# Side-chain choices in a minibinder for a Bacillus RNase H domain protein

The target is an RNase H type-1 domain-containing protein from Bacillus.

Target sequence: MKYKMNWLYKTKHGLQTELITDYMSMEEALQFAVDFEKTGRVKELVFYDEMGAEWTLKEMKKLSKQVEEDPQEIRIYFDGGYDIETKEAGLGICVYYKKGKKVYRVRRNAYIEGIYDNNEAEYAALLYGMDVVEELGIKYESVTLYGDSQVVLQQLAGQWPCYDEHLNHYLDQIEQKAKQMKLKLVCEPVTRKQNKEAHQLATQALEGTPIDSHKEVTE

Starting binder sequence: SNEQVQRDFAELDVLARQLEEALRQGDVAAFYAYYNEALRILGELQDAKQAAADAGGSLSEADKKRLADNIAYFGAEAQYFDRQLKAQ

Predicted complex (target, then binder):
């Protein structure tokens, strides 16, 4: 959306005239508004969007602040720890996102039963991370998926076919959630060292230690 | 365990031969079954690699290379087969 400004200019002696800008981005318009105000010659300043709606400077600043506060730069680290003897899995996920200049981290784990192989555990962990993104109300964003499972990342990226009906159930749910939230999923392979926190969370779940935290962090 | 890792690699060698025969015969159901089993075993081997790292060790360099080679092989075979099916 682009905006133009109508500046009611005043001289030191009280003469007034209207100055009208070209259409520009919201950010550019607000930067010009700062410069205009510094002149001390603003009797009135009104913004018009391309739809013809009128906005005050206060309303434009409020709108700009709301846009900056949308979650951005979404990252999911996921790991599924599978116990072949018990057929149980620990799911570990870390979700990072920005709001304005602040970075936030969600750390969660879960314990589940009835898991039949390592690939299913990895898929279940990723689906759990997608549930967290959904809870955060994230839409219309790119989401980077960090994992160390070649099978899952290659199948999710469409590079390898998935002929297993059980795994396709997970893949379909992940794709359905991404479609509903209008997300673009980007797969990024990482080493286990780079995925250490998600792996530790998965291990803690298998050990009976539940984790659920959501905090601002320093990266 | 190292014994389990070597059994998994031996099973992948058998599955590779079975997969190639399924391709030659045009046996779609057999191909799917061998491919699915190979991917399950690759998942087990990747977990074994992670477990060794957790214990402060690593798979041997030969075993890491063998794992990477098997990942590339089964991925390439499946992509080839999928393209043949879609071309019909």
């Amino acid at each position: 959306m682009k905006y133009k400004m109508n500046w009611l200019y005043k001289t030191k002696h009280g003469l007034q005239t209207e100055l009208i800008t070209d259409y520009m981005s919201m950010e550019e318009a607000l930067q010009f508004a700062v410069d205009f105000e510094k002149t001390g010659r603003v009797k009135e300043l009104v913004f018009y969007d391309e739809m013809g709606a009128e906005w005050t400077l206060k309303e434009m600043k409020k709108l700009s602040k709301q846009v900056e506060e949308d979650p951005q730069e979404i990252r999911i680290y996921f790991d599924g720890g599978y116990d072949i003897e018990t057929k149980e899995a620990g799911l570990g996920i870390c979700v990072y996102y920005k709001k304005g200049k602040k970075v936030y981290r969600v750390r969660r784990n879960a314990y589940i039963e009835g898991i039949y192989d390592n690939n299913e555990a990895e898929y279940a962990a990723l689906l759990y991370g997608m549930d967290v993104v959904e809870e955060l109300g994230i839409k219309y964003e790119s989401v980077t998926l960090y994992g160390d499972s070649q099978v899952v990342l290659q199948q999710l990226a469409g590079q390898w076919p998935c002929y297993d009906e059980h795994l396709n159930h997970y893949l379909d749910q992940i794709e359905q959630k991404a479609k509903q939230m209008k997300l673009k999923l980007v797969c990024e392979p990482v080493t286990r060292k780079q995925n250490k926190e998600a792996h530790q969370l998965a291990t803690q779940a298998l050990e009976g230690t539940p984790i659920d935290s959501h905090k601002e962090v320093t990266e | 365990s190292n014994e389990q890792v070597q059994r998994d690699f031996a099973e992948l060698d058998v599955l590779a031969r079975q997969l190639e025969e399924a391709l030659r015969q045009g046996d779609v159901a057999a191909f799917y079954a061998y491919y699915n089993e190979a991917l399950r075993i690759l998942g087990e081997l990747q977990d074994a690699k992670q477990a060794a790292a957790d214990a402060g060790g690593s798979l041997s360099e030969a075993d890491k290379k063998r794992l990477a080679d098997n990942i590339a092989y089964f991925g390439a075979e499946a992509q080839y087969f999928d393209r043949q099916l879609k071309a019909q």

All structures and binding outcomes here come from prediction, and none has been measured.

1. Under G43Y, predicted binding is far worse than for the starting design, our first reference. Gly43, on binder helix 2, only grazes the target's Asn118 and Asn119, and with tyrosine there, no reliable complex emerges. The helix probably lies too close to the target to admit a ring, so glycine stays.

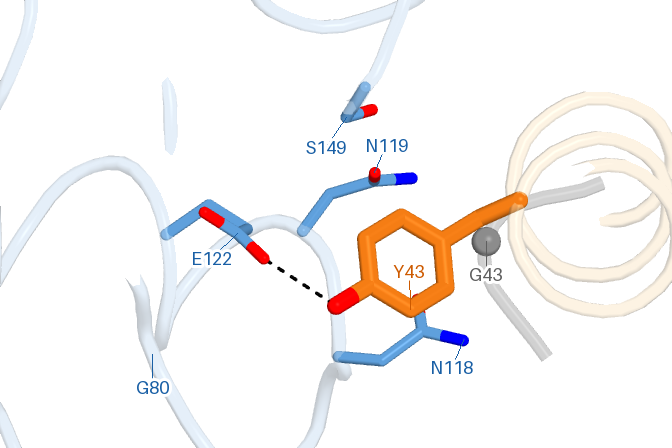
G43Y near target Asn118 and Asn119, with the old residue in gray, the new in orange and the target's in blue. Each close-up shows one of several predicted models, with close polar atoms joined by dashes; only those that persist from model to model count as bonds in the text.

2. Should I71A be adopted, the target is expected to be held about equally tightly. Ile71, on binder helix 3, rests against the target's Gln150 and Trp160, while alanine reaches only Trp160. Isoleucine's extra contact seems to add little, but with nothing gained, the reference stands.

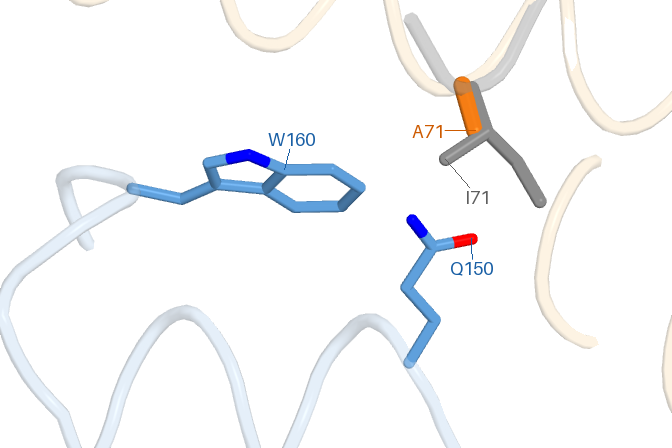
I71A beside target Gln150 and Trp160.

3. If D82P is introduced, binding is predicted to weaken sharply. Asp82, on binder helix 3, lies against the target's Pro161 and hydrogen-bonds to its Tyr163. The proline design cannot be placed with confidence and is dropped. Proline lacks both the carboxylate and a backbone NH, so it may disrupt the helix as well as the contact.

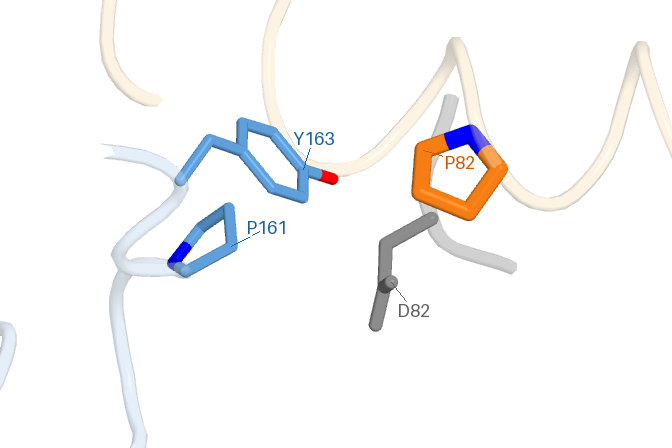
D82P beside target Pro161 and Tyr163.

4. So, A53R versus the reference: the variant is modelled to bind far more weakly. Ala53, on binder helix 2, has no lasting contact with the target, yet arginine leaves the binding mode uncertain and is not kept. Crowding or repulsion near the target's Arg192 is possible, though the contacts do not establish either.

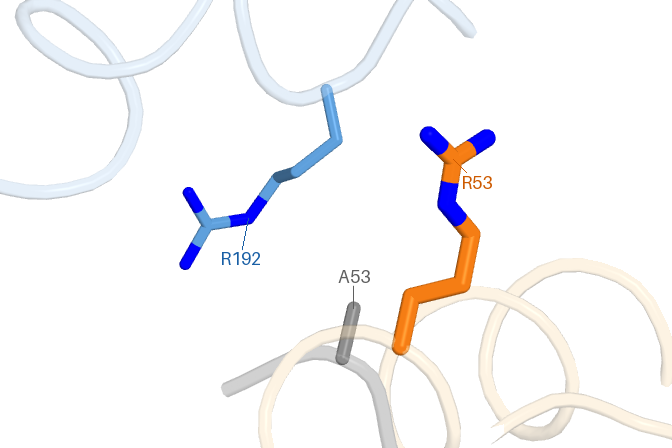
A53R with target Arg192.

5. When introduced into this binder, D47H has little effect on predicted binding. Aspartate and histidine both lean on the target's Asn118 from helix 2, suggesting that this contact does not depend on a negative charge. The reference keeps Asp47.

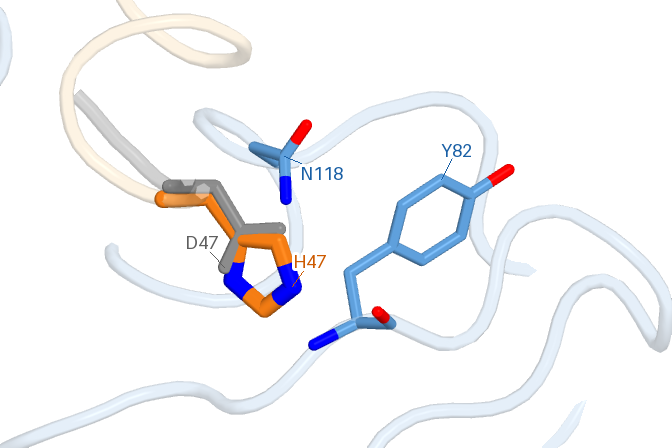
D47H with target Tyr82 and Asn118.

6. As for Y32F, the binder ends up with about the same computed affinity. Either ring at this helix 2 position sits against the target's Tyr163, so the hydroxyl that phenylalanine lacks appears dispensable. Tyr32 remains in the binder.

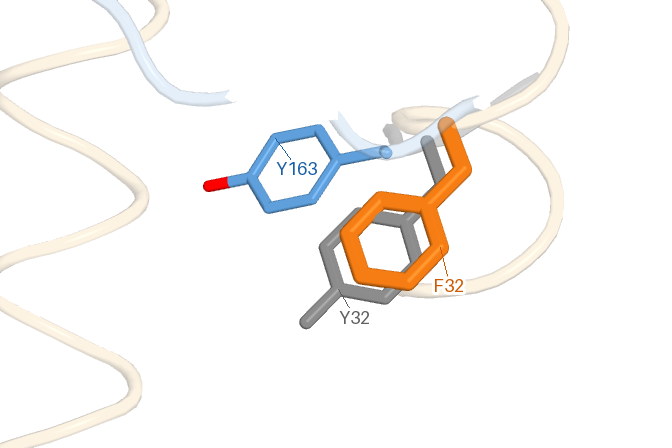
Y32F beside target Tyr163.

7. Under Q50Y, predicted binding is better. Gln50, on binder helix 2, hydrogen-bonds to the target's Asp148 and touches its Arg192, whereas tyrosine packs against both. A broad, rigid ring may gain more from covering this surface than flexible glutamine gains from its hydrogen bond. This design becomes the reference.

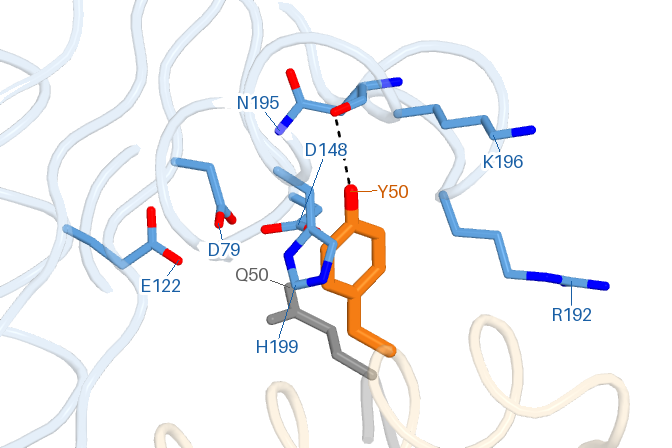
Q50Y among target residues including Asp148, Arg192 and His199.

8. Should A53E be adopted, the target is expected to be held more weakly. Neither residue makes a persistent target contact, although the binder's Ile71 loses touch with the target's Gln150. Both charges have now fared poorly at position 53, hinting that alanine's small size or helix preference is what matters. Alanine stays.

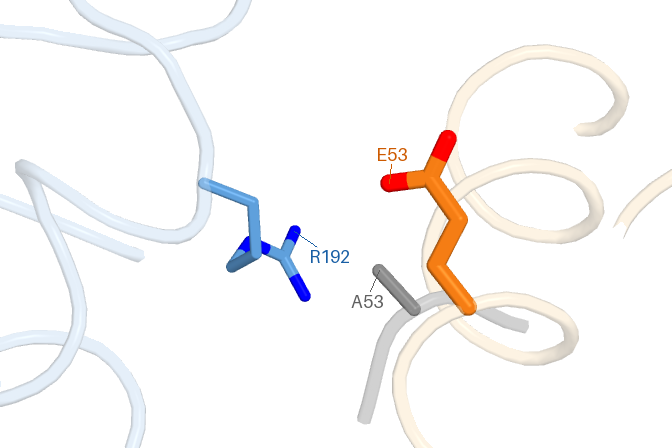
A53E with target Arg192.

9. If D54N is introduced, modelled binding weakens. In the reference, Asp54 on binder helix 2 hydrogen-bonds to the target's His199, while asparagine finds no regular partner. New hydrogen bonds from binder Gln46 to the target's Asp148 backbone and from binder Asp47 to target Asn118 do not compensate. The negative charge probably suits this spot, and Asp54 is retained.

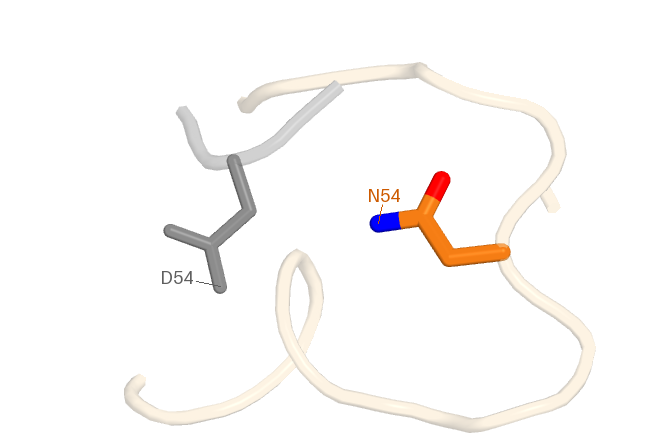
D54N with the old binder laid onto the new pose and no target residue near enough to draw.

10. Set against the reference, the I71M variant is predicted to bind far more tightly. Methionine keeps isoleucine's contacts with the target's Gln150 and Trp160 and adds Val151, while binder Gln46 gains a hydrogen bond to the target's Asp148 backbone. The longer, unbranched side chain seems to reach hydrophobic surface that isoleucine and alanine miss. The new reference carries Q50Y and I71M.

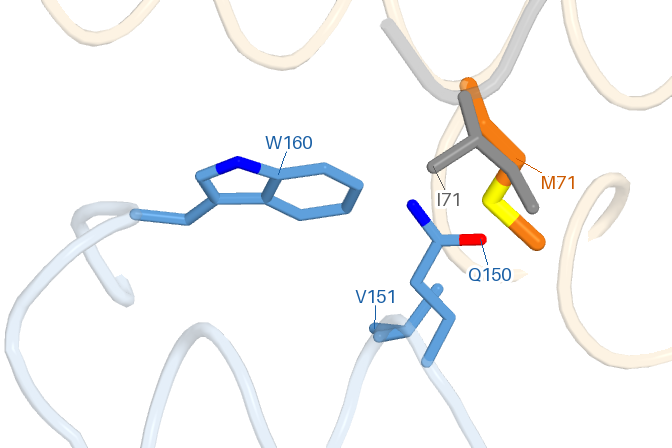
I71M with target Gln150, Val151 and Trp160.

11. When introduced into this binder, Q46S severely impairs predicted binding. Gln46, on helix 2, hydrogen-bonds to the target's backbone at Asp148 and Gln150. Serine is also polar but is apparently too short to span the gap, and it holds no stable contact. A new bond from the binder's Gly43 backbone to target Asn118 does not offset the loss, so glutamine stays.

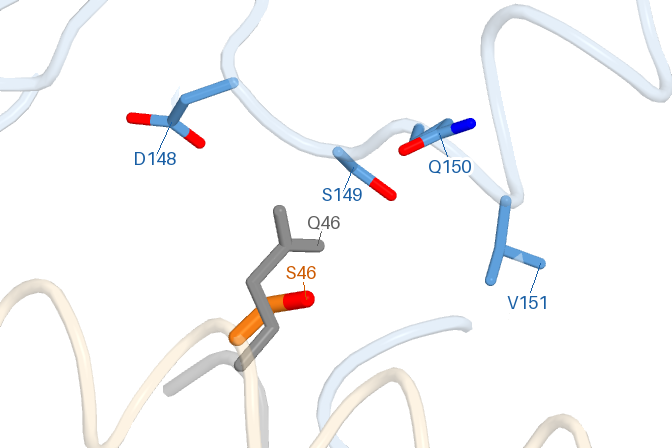
Q46S with target Asp148, Ser149, Gln150 and Val151.

12. As for A78G, the binder ends up binding better in the prediction. Ala78, on helix 3, presses on the target's Pro161, whereas glycine only brushes Pro161 and Tyr163. Meanwhile binder Glu44 settles against target Asn118, hydrogen-bonding to its side chain and backbone. Glycine usually costs helix stability, but removing the methyl group may let the binder seat more favorably. A78G joins the reference.

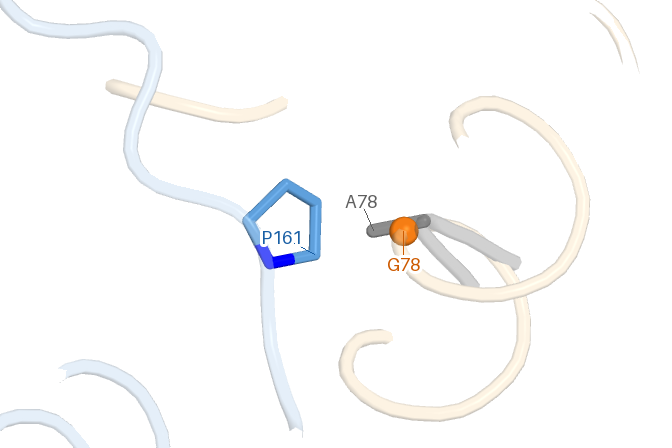
A78G beside target Pro161.

13. Under G43S, computed binding is essentially unaffected. Serine replaces glycine's glancing contacts with a hydrogen bond to target Asn119, and binder Asn36 gains one to the target's Tyr163 backbone. However, binder Leu39 and Glu44 lose their hydrogen bonds to target Asn119 and Asn118, respectively. A small side chain seems to fit where tyrosine did not, with gains and losses roughly cancelling. Glycine is kept.

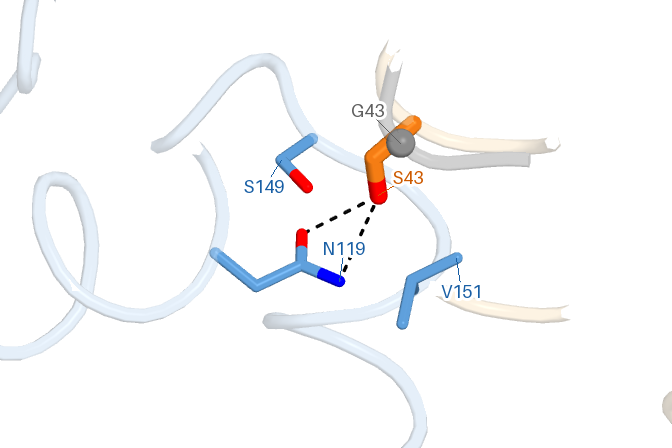
G43S with target Asn119, Ser149 and Val151.

14. Should M71Q be adopted, the predicted hold on the target becomes far weaker. Glutamine still touches the target's Gln150 but loses Val151 and Trp160, and binder Glu44 gives up part of its contact with target Asn118. Binder Asn36 does gain a bond to the target's Tyr163 backbone. Since glutamine is about as long as methionine, the position appears to need nonpolar character as well as reach. Methionine stays.

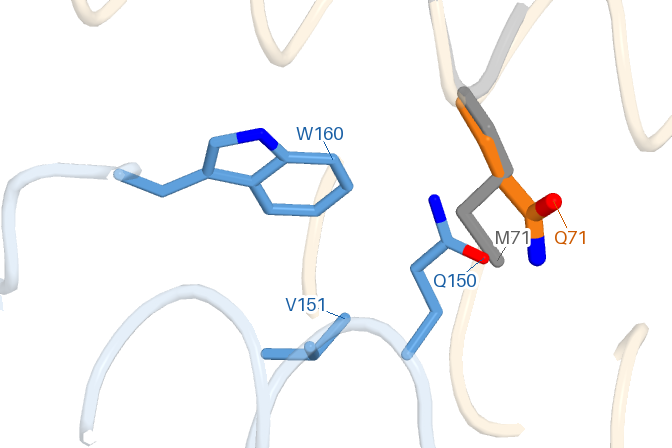
M71Q with target Gln150, Val151 and Trp160.

15. If R40K is introduced, binding is expected to stay about the same. Both positively charged side chains lie against the target's Asp117 from helix 2. Binder Glu44 loses its contacts with target Asn118 at no evident cost, which cautions against crediting them alone for the gain from A78G. The reference keeps Arg40.

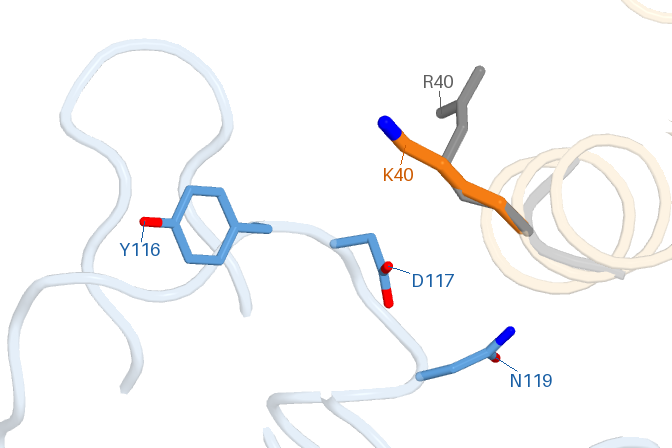
R40K with target Tyr116, Asp117 and Asn119.

16. So, L39F versus the reference: the variant binds far more weakly in the model. Both residues, on helix 2, contact the target's Val151 and Trp160 and hydrogen-bond through their backbone to its Asn119. Elsewhere, binder Gln46 picks up target Ser149, while binder Glu44 loses part of its contact with target Asn118. These shifts hardly explain so large a drop, though the bulkier ring may fit poorly. Leucine stays.

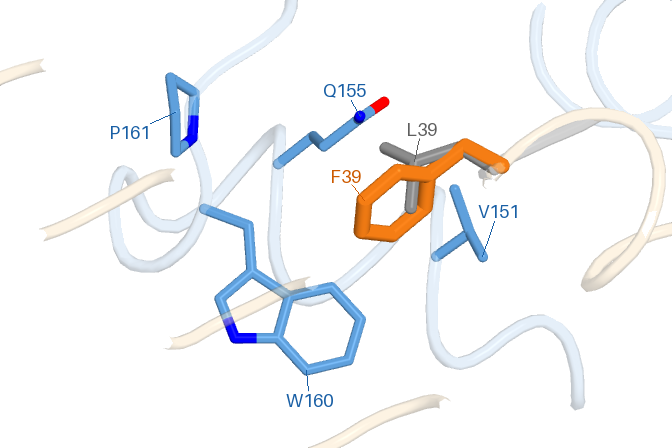
L39F with target Val151, Gln155, Trp160 and Pro161.

The best design combines Q50Y, I71M and A78G. It is predicted to bind far better than the starting design, with a confidently modelled interface.

Final binder sequence: SNEQVQRDFAELDVLARQLEEALRQGDVAAFYAYYNEALRILGELQDAKYAAADAGGSLSEADKKRLADNMAYFGAEGQYFDRQLKAQ

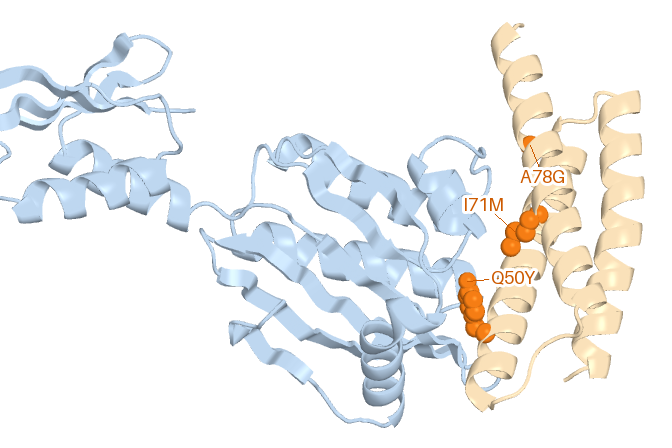
The final complex, with the target in pale blue, the binder in pale orange and the mutated positions as orange spheres.

The predictions favor a binder that covers the target's Val151 and Trp160 with flexible, nonpolar side chains: leucine at position 39 and methionine at 71. Binder Phe31, Tyr32, Tyr35, Asn36, Phe81 and Asp82 gather around the target's Tyr163, while Tyr35 and Gln79 hydrogen-bond to the backbone of the same loop, although most of these positions were not varied. On the polar side, the models prefer glutamine at 46 to reach the target's Asp148 and Gln150 backbone, tyrosine at 50 against its Asp148 and Arg192, and aspartate at 54, which forms a salt bridge with that arginine in the final design.

Small residues are favored at binder positions 43, 53 and 78, and positions 32, 40 and 47 tolerate the substitutions tried. For predicted affinity, the things to avoid are an aromatic ring at 39 or 43, a short side chain at 46, a long charged one at 53, loss of the charge at 54, a polar residue at 71 and proline at 82.